# Side-chain recognition between a minibinder and a C-type lectin domain

The target was a C-type lectin domain-containing protein from Cellia.

Target sequence: MLAMEVHGRRYTAYHRPADFFQAWQQCRLMGGQLAPIESEQENSQVVAAIRAVGDLRQQWIIGGTDVGFDGNFLWIGLNQQINYANFFDGEPNNHNGGEDCLTIGIAGTDKWNDIPCHHRQIGFVCAFTD

Starting binder sequence: MKEFIKENEEYVKKNPPFSPNDHVIINLLFLKEYIRMLIEEWEAAGGGDADPELKELIERLMKLLKKFSDKVKAGEKLDPKDLINDMKKAQ

Modelled complex:
């Protein structure tokens, strides 16, 4: 029962090389959004979706971005600042590095990393609300 | 630089499901990249007051970025033309 948090999202990962903007576009064209992750339970669902088409030894683009120079990320599809965070140790390390976009799967973990938004990854995760 | 803005505009044209706020966010991310390039130029010139016109441009663009990023985070409904017009004025 409580596995259906109020959001009701399902996640699908796509093993298609893309940067953040391309991933965002493709999720929107399919009727969804680049994946927001607002709880540990949602993070586990994203991991499960990734394992259906790949694994976490590679990083996968998710919907977080920092639109300012303040290190505060938002979920792009929600227009909402990130409150639940699952960053890898020492991330985000936004010290003038130009790493404004999020992935999941750093170092084989289910943790998040910030990368340059134009940097291509092997895949991305979309969220859908039925 | 204008090339970053042009690439973003072409990207947005090919992706019609983007909302007006999505377009503002895309423009802000490209503006951030442009500001980083200008900061690198400013540092290469010696920083400080070595190139005061470049320093003033960077400051104006940083204020513009903060203005619109704050509005996005506040959930305001935005028109990308307002950001584009403000960028033209800053130059």
């Amino acid at each position: 029962m409580l596995a259906m948090e109020v959001h009701g999202r399902r996640y699908t990962a796509y093993h298609r090389p893309a940067d953040f903007f391309q991933a965002w576009q493709q999720c929107r064209l399919m009727g969804g959004q680049l994946a927001p992750i607002e709880s540990e339970q949602e993070n586990s669902q994203v991991v499960a979706a990734i394992r259906a088409v790949g694994d976490l030894r590679q990083q996968w683009i998710i919907g977080g971005t920092d639109v300012g120079f303040d290190g505060n990320f938002l979920w792009i599809g929600l227009n909402q600042q990130i409150n639940y965070a699952n960053f890898f140790d020492g991330e985000p390390n936004n010290h003038n590095g130009g790493e404004d976009c999020l992935t999941i799967g750093i170092a084989g973990t289910d943790k998040w990393n910030d990368i340059p938004c134009h940097h291509r990854q092997i895949g991305f995760v979309c969220a859908f609300t039925d | 630089m204008k090339e970053f803005i042009k690439e973003n505009e072409e990207y947005v044209k090919k992706n019609p499901p983007f909302s007006p706020n999505d377009h503002v966010i895309i423009n802000l991310l490209f503006l951030k990249e442009y500001i980083r390039m200008l900061i690198e130029e400013w540092e290469a010139a010696g920083g400080g007051d070595a190139d005061p016109e470049l320093k003033e441009l960077i400051e104006r663009l940083m204020k513009l970025l903060k203005k619109f990023s704050d509005k996005v985070k506040a959930g305001e409904k935005l028109d990308p033309k307002d950001l584009i017009n403000d960028m033209k004025k800053a130059q």

All structures and binding effects described here were computed, and experiments might show otherwise.

## 1. Leu65 to Val

Think of Leu65 to Val, in the binder's third helix, as a predicted upgrade to binding over the starting design. Both side chains lay against target Gly68 and Phe69, so the smaller one sufficed to cover this loop. Elsewhere, binder Lys32 lost its contact with target Val67, and binder Arg36 its contact with target Phe69. These changes did not explain the gain. The variant became the template, the best design so far and the basis for the next substitutions.

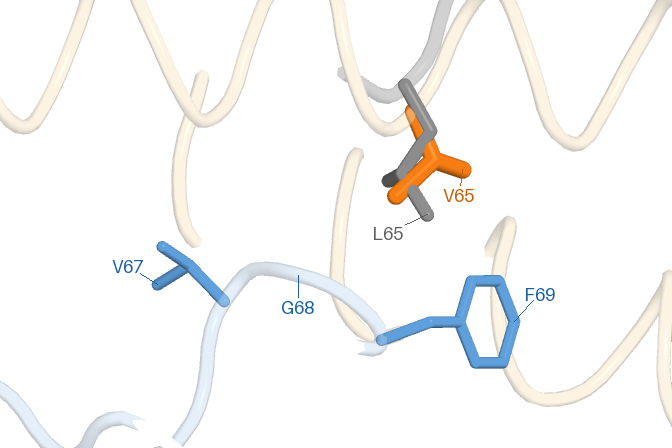
Leu65 to Val beside target Val67, Gly68 and Phe69, with the old side chain in gray, the new one in orange and target residues in blue. Throughout, dashed lines are the polar contacts of just the one model drawn; some don't hold up in repeat predictions, and the text doesn't count them.

## 2. Glu33 to Asp and Glu40 to Arg

Glu33 to Asp and Glu40 to Arg, both in the second helix, were predicted to render the binder more potent than the template. Glu33 had grazed target Cys117 and His118, whereas Asp33 sat near the like charge of target Asp100, normally an unfavorable arrangement. Neither residue at position 40 made steady contact with the target. The contacts thus left the improvement unexplained, and both substitutions were carried forward.

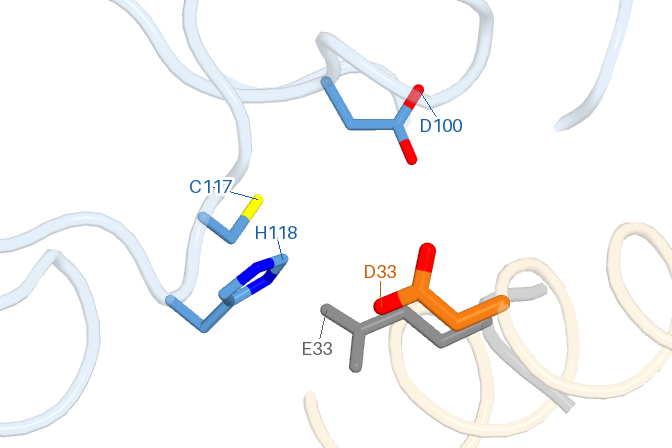
Glu33 to Asp beside target Asp100, Cys117 and His118.

## 3. Asn15 to Leu, Arg36 to Gln and Gly75 to Ser

As far as predicted binding went, combining Asn15 to Leu, Arg36 to Gln and Gly75 to Ser was highly detrimental. In the template, the binder's loop residue Asn15 hydrogen-bonded to target Gln25, while Arg36, in the second helix, rested on target Gly98 and formed a salt bridge with target Asp100. Binder Gly75 only brushed target Asn79.

The variant could not be placed reliably on the target. A leucine side chain cannot hydrogen-bond and glutamine has no charge, so lost polar interactions were a plausible cause. The template was kept.

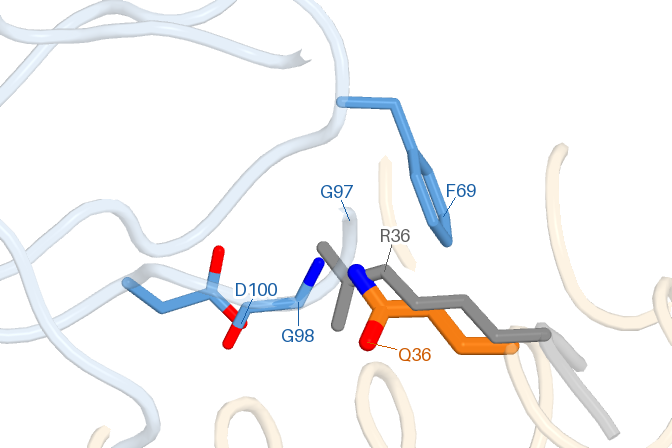
Arg36 to Gln with target Phe69, Gly97, Gly98 and Asp100.

## 4. Asn15 to Ile, Arg36 to Gln and Val65 to Phe

Asn15 to Ile, Arg36 to Gln and Val65 to Phe amounted to a large downgrade in modelled binding and were not retained. The binder shifted on the target. Ile15 traded the hydrogen bond for packing against target Trp24, Gln25 and Arg28; Gln36 lacked the salt bridge and only skimmed target Gly97 and Gly98; and Phe65 extended its contacts to target Val67.

Binder Ile26 also reached target Ile76, but binder Pro17 parted from target Leu29, and binder Phe18 from target Trp24 and Gln25. This variant and the previous one both removed Asn15 and Arg36, suggesting that at least one mattered, although neither was tested alone.

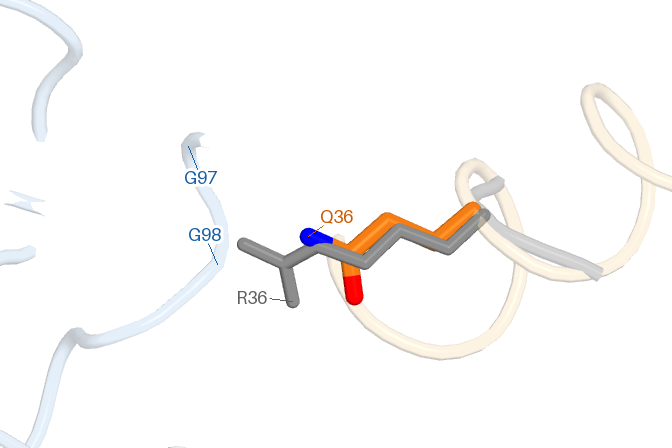
Arg36 to Gln near target Gly97 and Gly98, with the old binder superimposed on the new pose.

## 5. Asp22 to Asn and Ile26 to Met

Asp22 to Asn and Ile26 to Met were expected to leave the binder far less potent than the template, which stayed in place. Both original residues met target Trp24 from the second helix, with Asp22 also forming a salt bridge to target Arg28 and Ile26 touching target Phe21. No dependable binding geometry emerged for the variant. Asparagine keeps the shape of aspartate without its charge, and methionine is more flexible than isoleucine; either difference could have contributed.

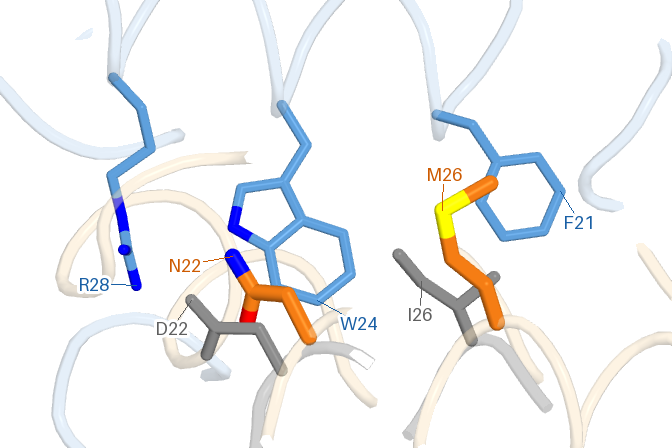
Asp22 to Asn and Ile26 to Met near target Phe21, Trp24 and Arg28, with the variant overlaid on the template's pose.

## 6. Asp33 to Leu and Ser69 to Glu

For computed binding, Asp33 to Leu with Ser69 to Glu was strongly detrimental, and the pair was set aside. Asp33 had lain near target Asp100, and the small Ser69, in the third helix, had fitted against target Val67. The variant's position on the target was uncertain. Any relief of charge repulsion at position 33 may have been outweighed by placing a larger, charged glutamate against a nonpolar residue, though leucine might also have fitted poorly.

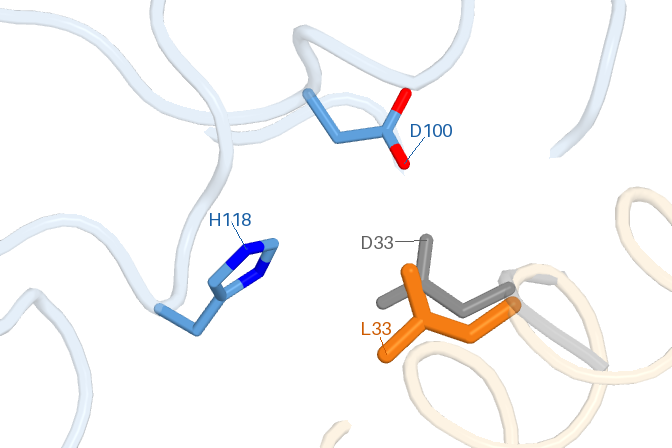
Asp33 to Leu near target Asp100 and His118, with the variant overlaid on the template's pose.

## 7. Ile25 to Met, Leu29 to Lys and Lys32 to Met

Think of Ile25 to Met, Leu29 to Lys and Lys32 to Met as a severe predicted downgrade. Along the template's second helix, Ile25 contacted target Trp24 and Val67, and binder Leu29 contacted target Phe21 and Cys117. Binder Lys32 formed salt bridges with target Asp66 and Asp100, hydrogen-bonded to the target backbone at Asp66 and Gly68, and lay along Gly68 and Phe69.

The variant had no convincing bound arrangement and was dropped. It put a charge at a nonpolar site and removed one from an acidic site, both probably costly.

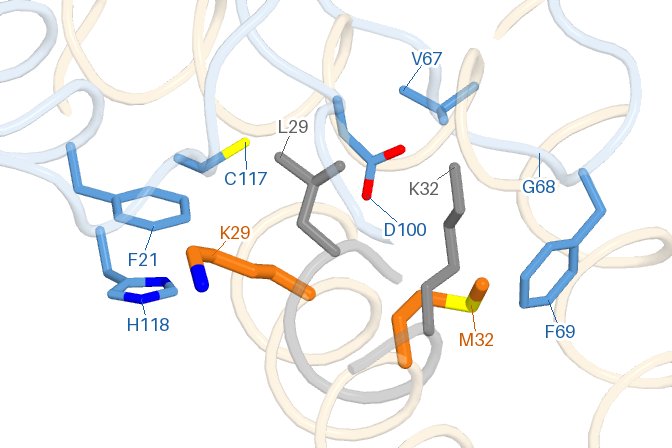
Leu29 to Lys and Lys32 to Met, overlaid on the template's pose, among target residues including Phe21, Val67, Phe69, Asp100 and Cys117.

## 8. Lys14 to Tyr and Phe18 to Leu

Lys14 to Tyr and Phe18 to Leu were predicted to make the binder much less potent, so the template stood. Lys14, in the first helix, had only glanced off target Gln25, whereas the loop residue Phe18 had rested against target Trp24 and Gln25. Loss of that broad aromatic surface seemed the likelier cause, but the substitutions were not separated and the new complex could not be modelled with confidence.

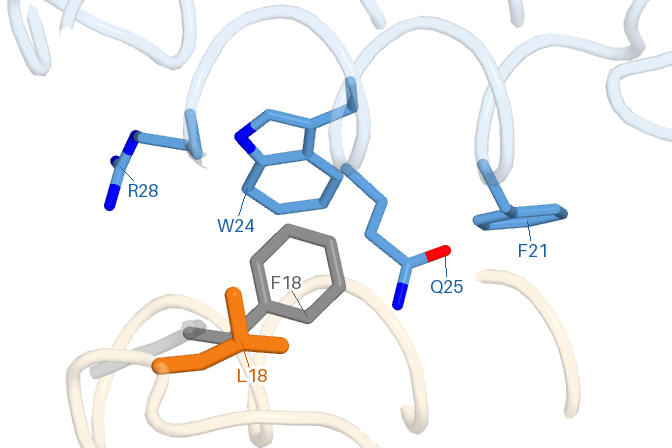
Phe18 to Leu near target Phe21, Trp24, Gln25 and Arg28, with the variant overlaid on the template's pose.

## 9. Tyr11 to Phe

As far as modelled binding went, Tyr11 to Phe was about neutral. In the template, this first-helix tyrosine made only marginal contact with target Phe21. Without its hydroxyl, the ring settled against Phe21, and binder Pro17 gained contact with target Arg28. The hydroxyl appeared dispensable in this setting, but the added packing brought no clear advantage, and Tyr11 was kept.

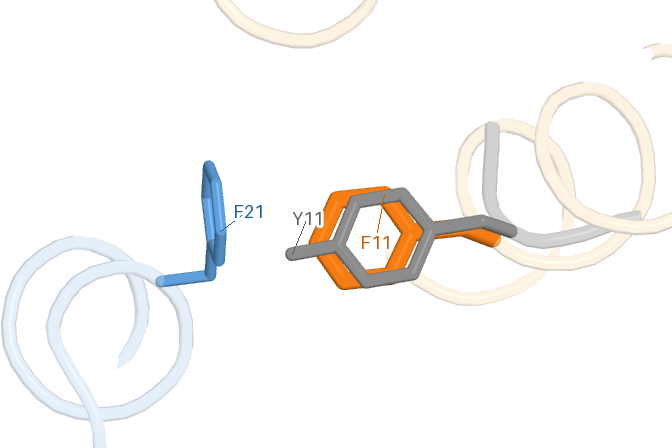
Tyr11 to Phe beside target Phe21.

## 10. Leu29 to His and Val72 to Asp

The binder substitutions Leu29 to His and Val72 to Asp represented a large downgrade in expected binding and were discarded. Leu29 had sat against target Phe21 and Cys117, while Val72, in the third helix, had made a backbone hydrogen bond to target Asn79. No trustworthy placement was found for the variant. As with lysine in variant 7, a polar side chain at position 29 may have suited its nonpolar neighbors poorly, although the new aspartate could have shared responsibility.

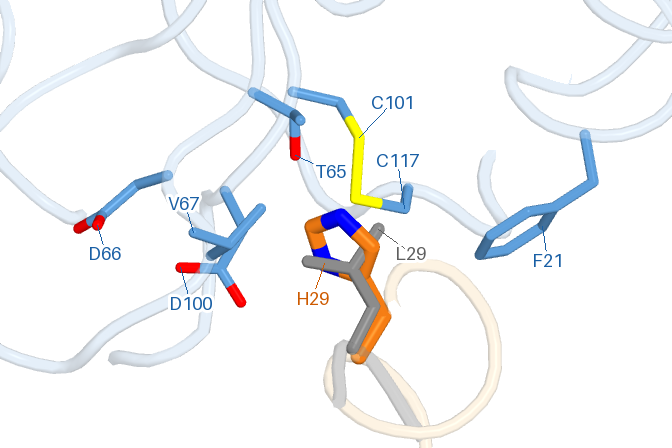
Leu29 to His, overlaid on the template's pose, among target residues including Phe21, Thr65, Val67 and Cys117.

## 11. Lys32 to Arg

Lys32 to Arg rendered the binder far less potent than the template in the predictions. The positive charge was preserved, yet the variant had no well-defined position on the target. Lysine's compact ammonium group had engaged target Asp66, Asp100 and the backbone of Asp66 and Gly68 all at once, and arginine's broad, flat guanidinium group presumably could not reproduce that geometry. Lys32 was retained.

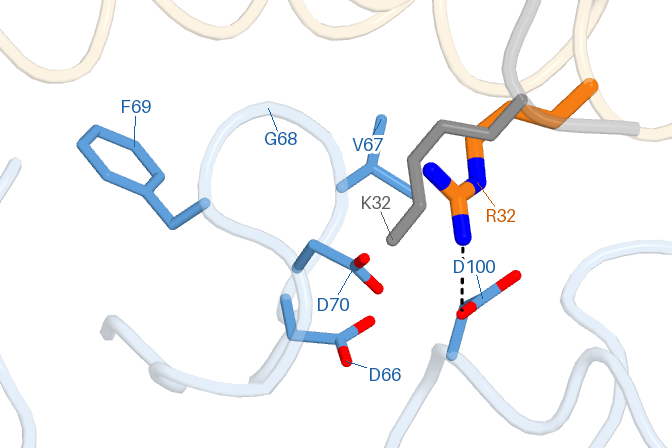
Lys32 to Arg with target Asp66, Val67, Gly68, Phe69, Asp70 and Asp100.

## 12. Ile26 to Lys and Ile35 to Arg

In terms of predicted binding, Ile26 to Lys with Ile35 to Arg was detrimental. Position 26 kept its contact with target Phe21 but lost Trp24. Farther along the second helix, Ile35 had leaned on target Phe69, which Arg35 scarcely reached, and binder Val65 lost contact with target Gly68. The flexible, charged side chains apparently covered these aromatic residues less well than isoleucine had. The template was unchanged.

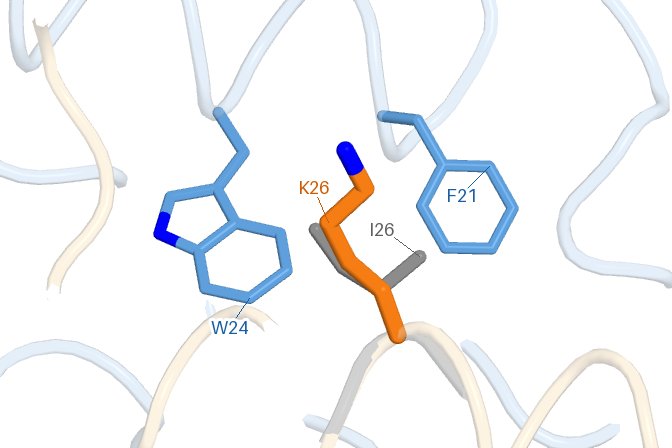
Ile26 to Lys beside target Phe21 and Trp24.

## 13. Pro17 to Val, Lys73 to Tyr and Ala74 to Lys

Think of Pro17 to Val, Lys73 to Tyr and Ala74 to Lys as a computed upgrade to binding. Pro17 had touched only target Leu29, whereas Val17 also met target Gln25 and Arg28. In the third helix, Tyr73 gave up lysine's salt bridge with target Asp70, spread against target Val67, Asn72, Leu74 and Gln81, and hydrogen-bonded to the backbone of Asn72. Binder position 74 made no steady contact before or after.

Elsewhere, binder Lys32 regained target Val67, and binder Val72 lost its hydrogen bond to target Asn79. Broader packing at positions 17 and 73 was a reasonable explanation, though no substitution could be credited alone. This variant became the template.

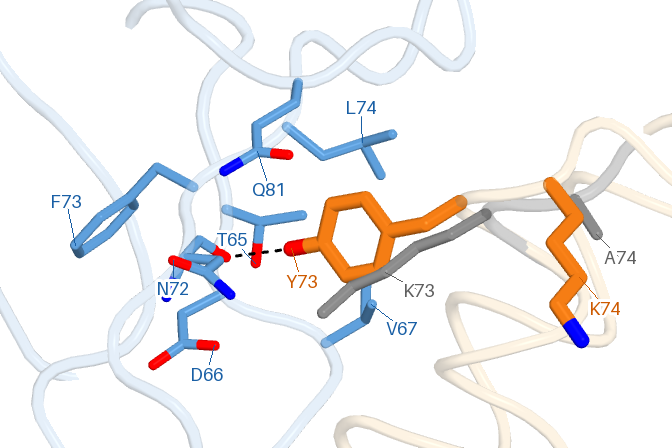
Lys73 to Tyr and Ala74 to Lys with target residues including Val67, Asn72, Leu74 and Gln81.

## 14. Asp22 to Tyr

Asp22 to Tyr was predicted to leave the binder far less potent than the new template. Tyrosine still contacted target Trp24, but the salt bridge with target Arg28 was gone. The neighboring binder loop loosened as well: Val17 lost target Arg28 and Leu29, and Phe18 lost target Gln25. A new contact between binder Ile25 and target Ile76 did not compensate. Together with the asparagine of variant 5, this suggested that the negative charge mattered, although tyrosine's bulk may have added to the cost. Asp22 stayed.

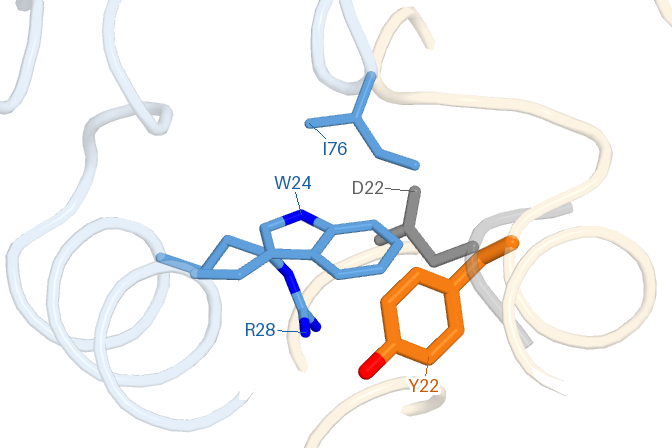
Asp22 to Tyr with target Trp24, Arg28 and Ile76.

## 15. Val17 to Ile, His23 to Leu and Met37 to Lys

As far as computed binding went, Val17 to Ile, His23 to Leu and Met37 to Lys were together roughly neutral, and they were not adopted. Ile17 preserved valine's contacts with target Arg28 and Leu29, though not with Gln25. Positions 23 and 37, in the second helix, had no lasting contact with the target in either design, which may explain why such different chemistry was tolerated there.

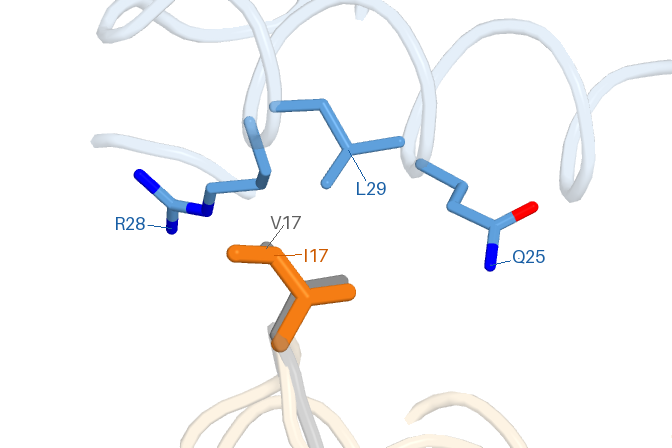
Val17 to Ile beside target Gln25, Arg28 and Leu29.

## 16. Phe30 to Val and Tyr73 to Glu

Phe30 to Val with Tyr73 to Glu amounted to a major downgrade in predicted binding, and the template was kept. Phe30, in the second helix, had rested on target Phe21, while Tyr73 had covered the target patch around Val67 and Leu74. The variant could not be positioned reliably. Both substitutions removed an aromatic ring, so lost packing was a likely cause, and glutamate might also have been repelled by target Asp70, the partner of the earlier lysine.

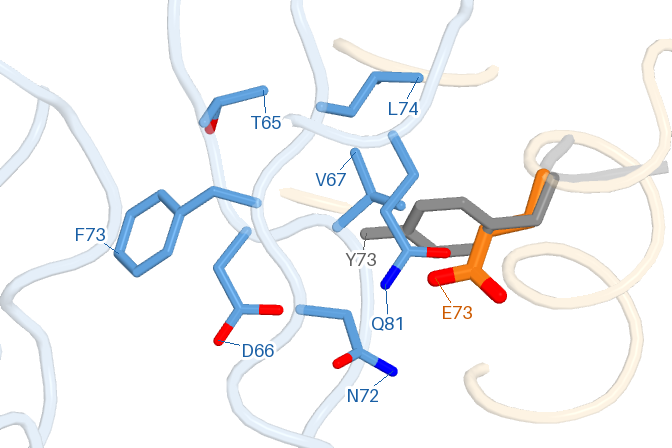
Tyr73 to Glu, overlaid on the template's pose, among target residues including Asp66, Val67, Asn72, Leu74 and Gln81.

## The resulting design and the target's preferences

The best design overall was variant 13, predicted to bind far better than the start, with a confidently modelled interface. It carried Leu65 to Val, Glu33 to Asp, Glu40 to Arg, Pro17 to Val, Lys73 to Tyr and Ala74 to Lys.

Final binder sequence: MKEFIKENEEYVKKNPVFSPNDHVIINLLFLKDYIRMLIREWEAAGGGDADPELKELIERLMKLVKKFSDKVYKGEKLDPKDLINDMKKAQ

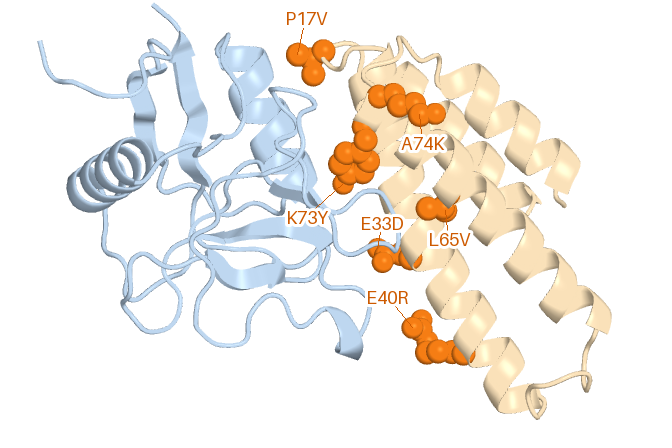
The final complex, with the target in pale blue, the binder in pale orange and side chains that differ from the start as orange spheres.

The predictions favored nonpolar packing combined with precisely placed charges. The clearest evidence, from single substitutions, supported binder Lys32 against target Asp66, Asp100 and the nearby backbone; binder Asp22 opposite target Arg28; and valine over leucine at binder position 65, against target Gly68 and Phe69.

Evidence from combined substitutions was less direct. It favored hydrophobic side chains at binder Phe18, Ile25, Ile26, Leu29 and Phe30 around target Phe21 and Trp24, and at binder Ile35 against target Phe69. It also supported valine or isoleucine at binder position 17, tyrosine at 73, and keeping Asn15 and Arg36 as partners for target Gln25 and Asp100.

The predictions argued against putting polar or charged groups into the nonpolar contacts, shrinking the aromatic side chains at the interface, or removing the charge at binder positions 22, 32 and 36. At position 32, even arginine was predicted to be a poor substitute for lysine.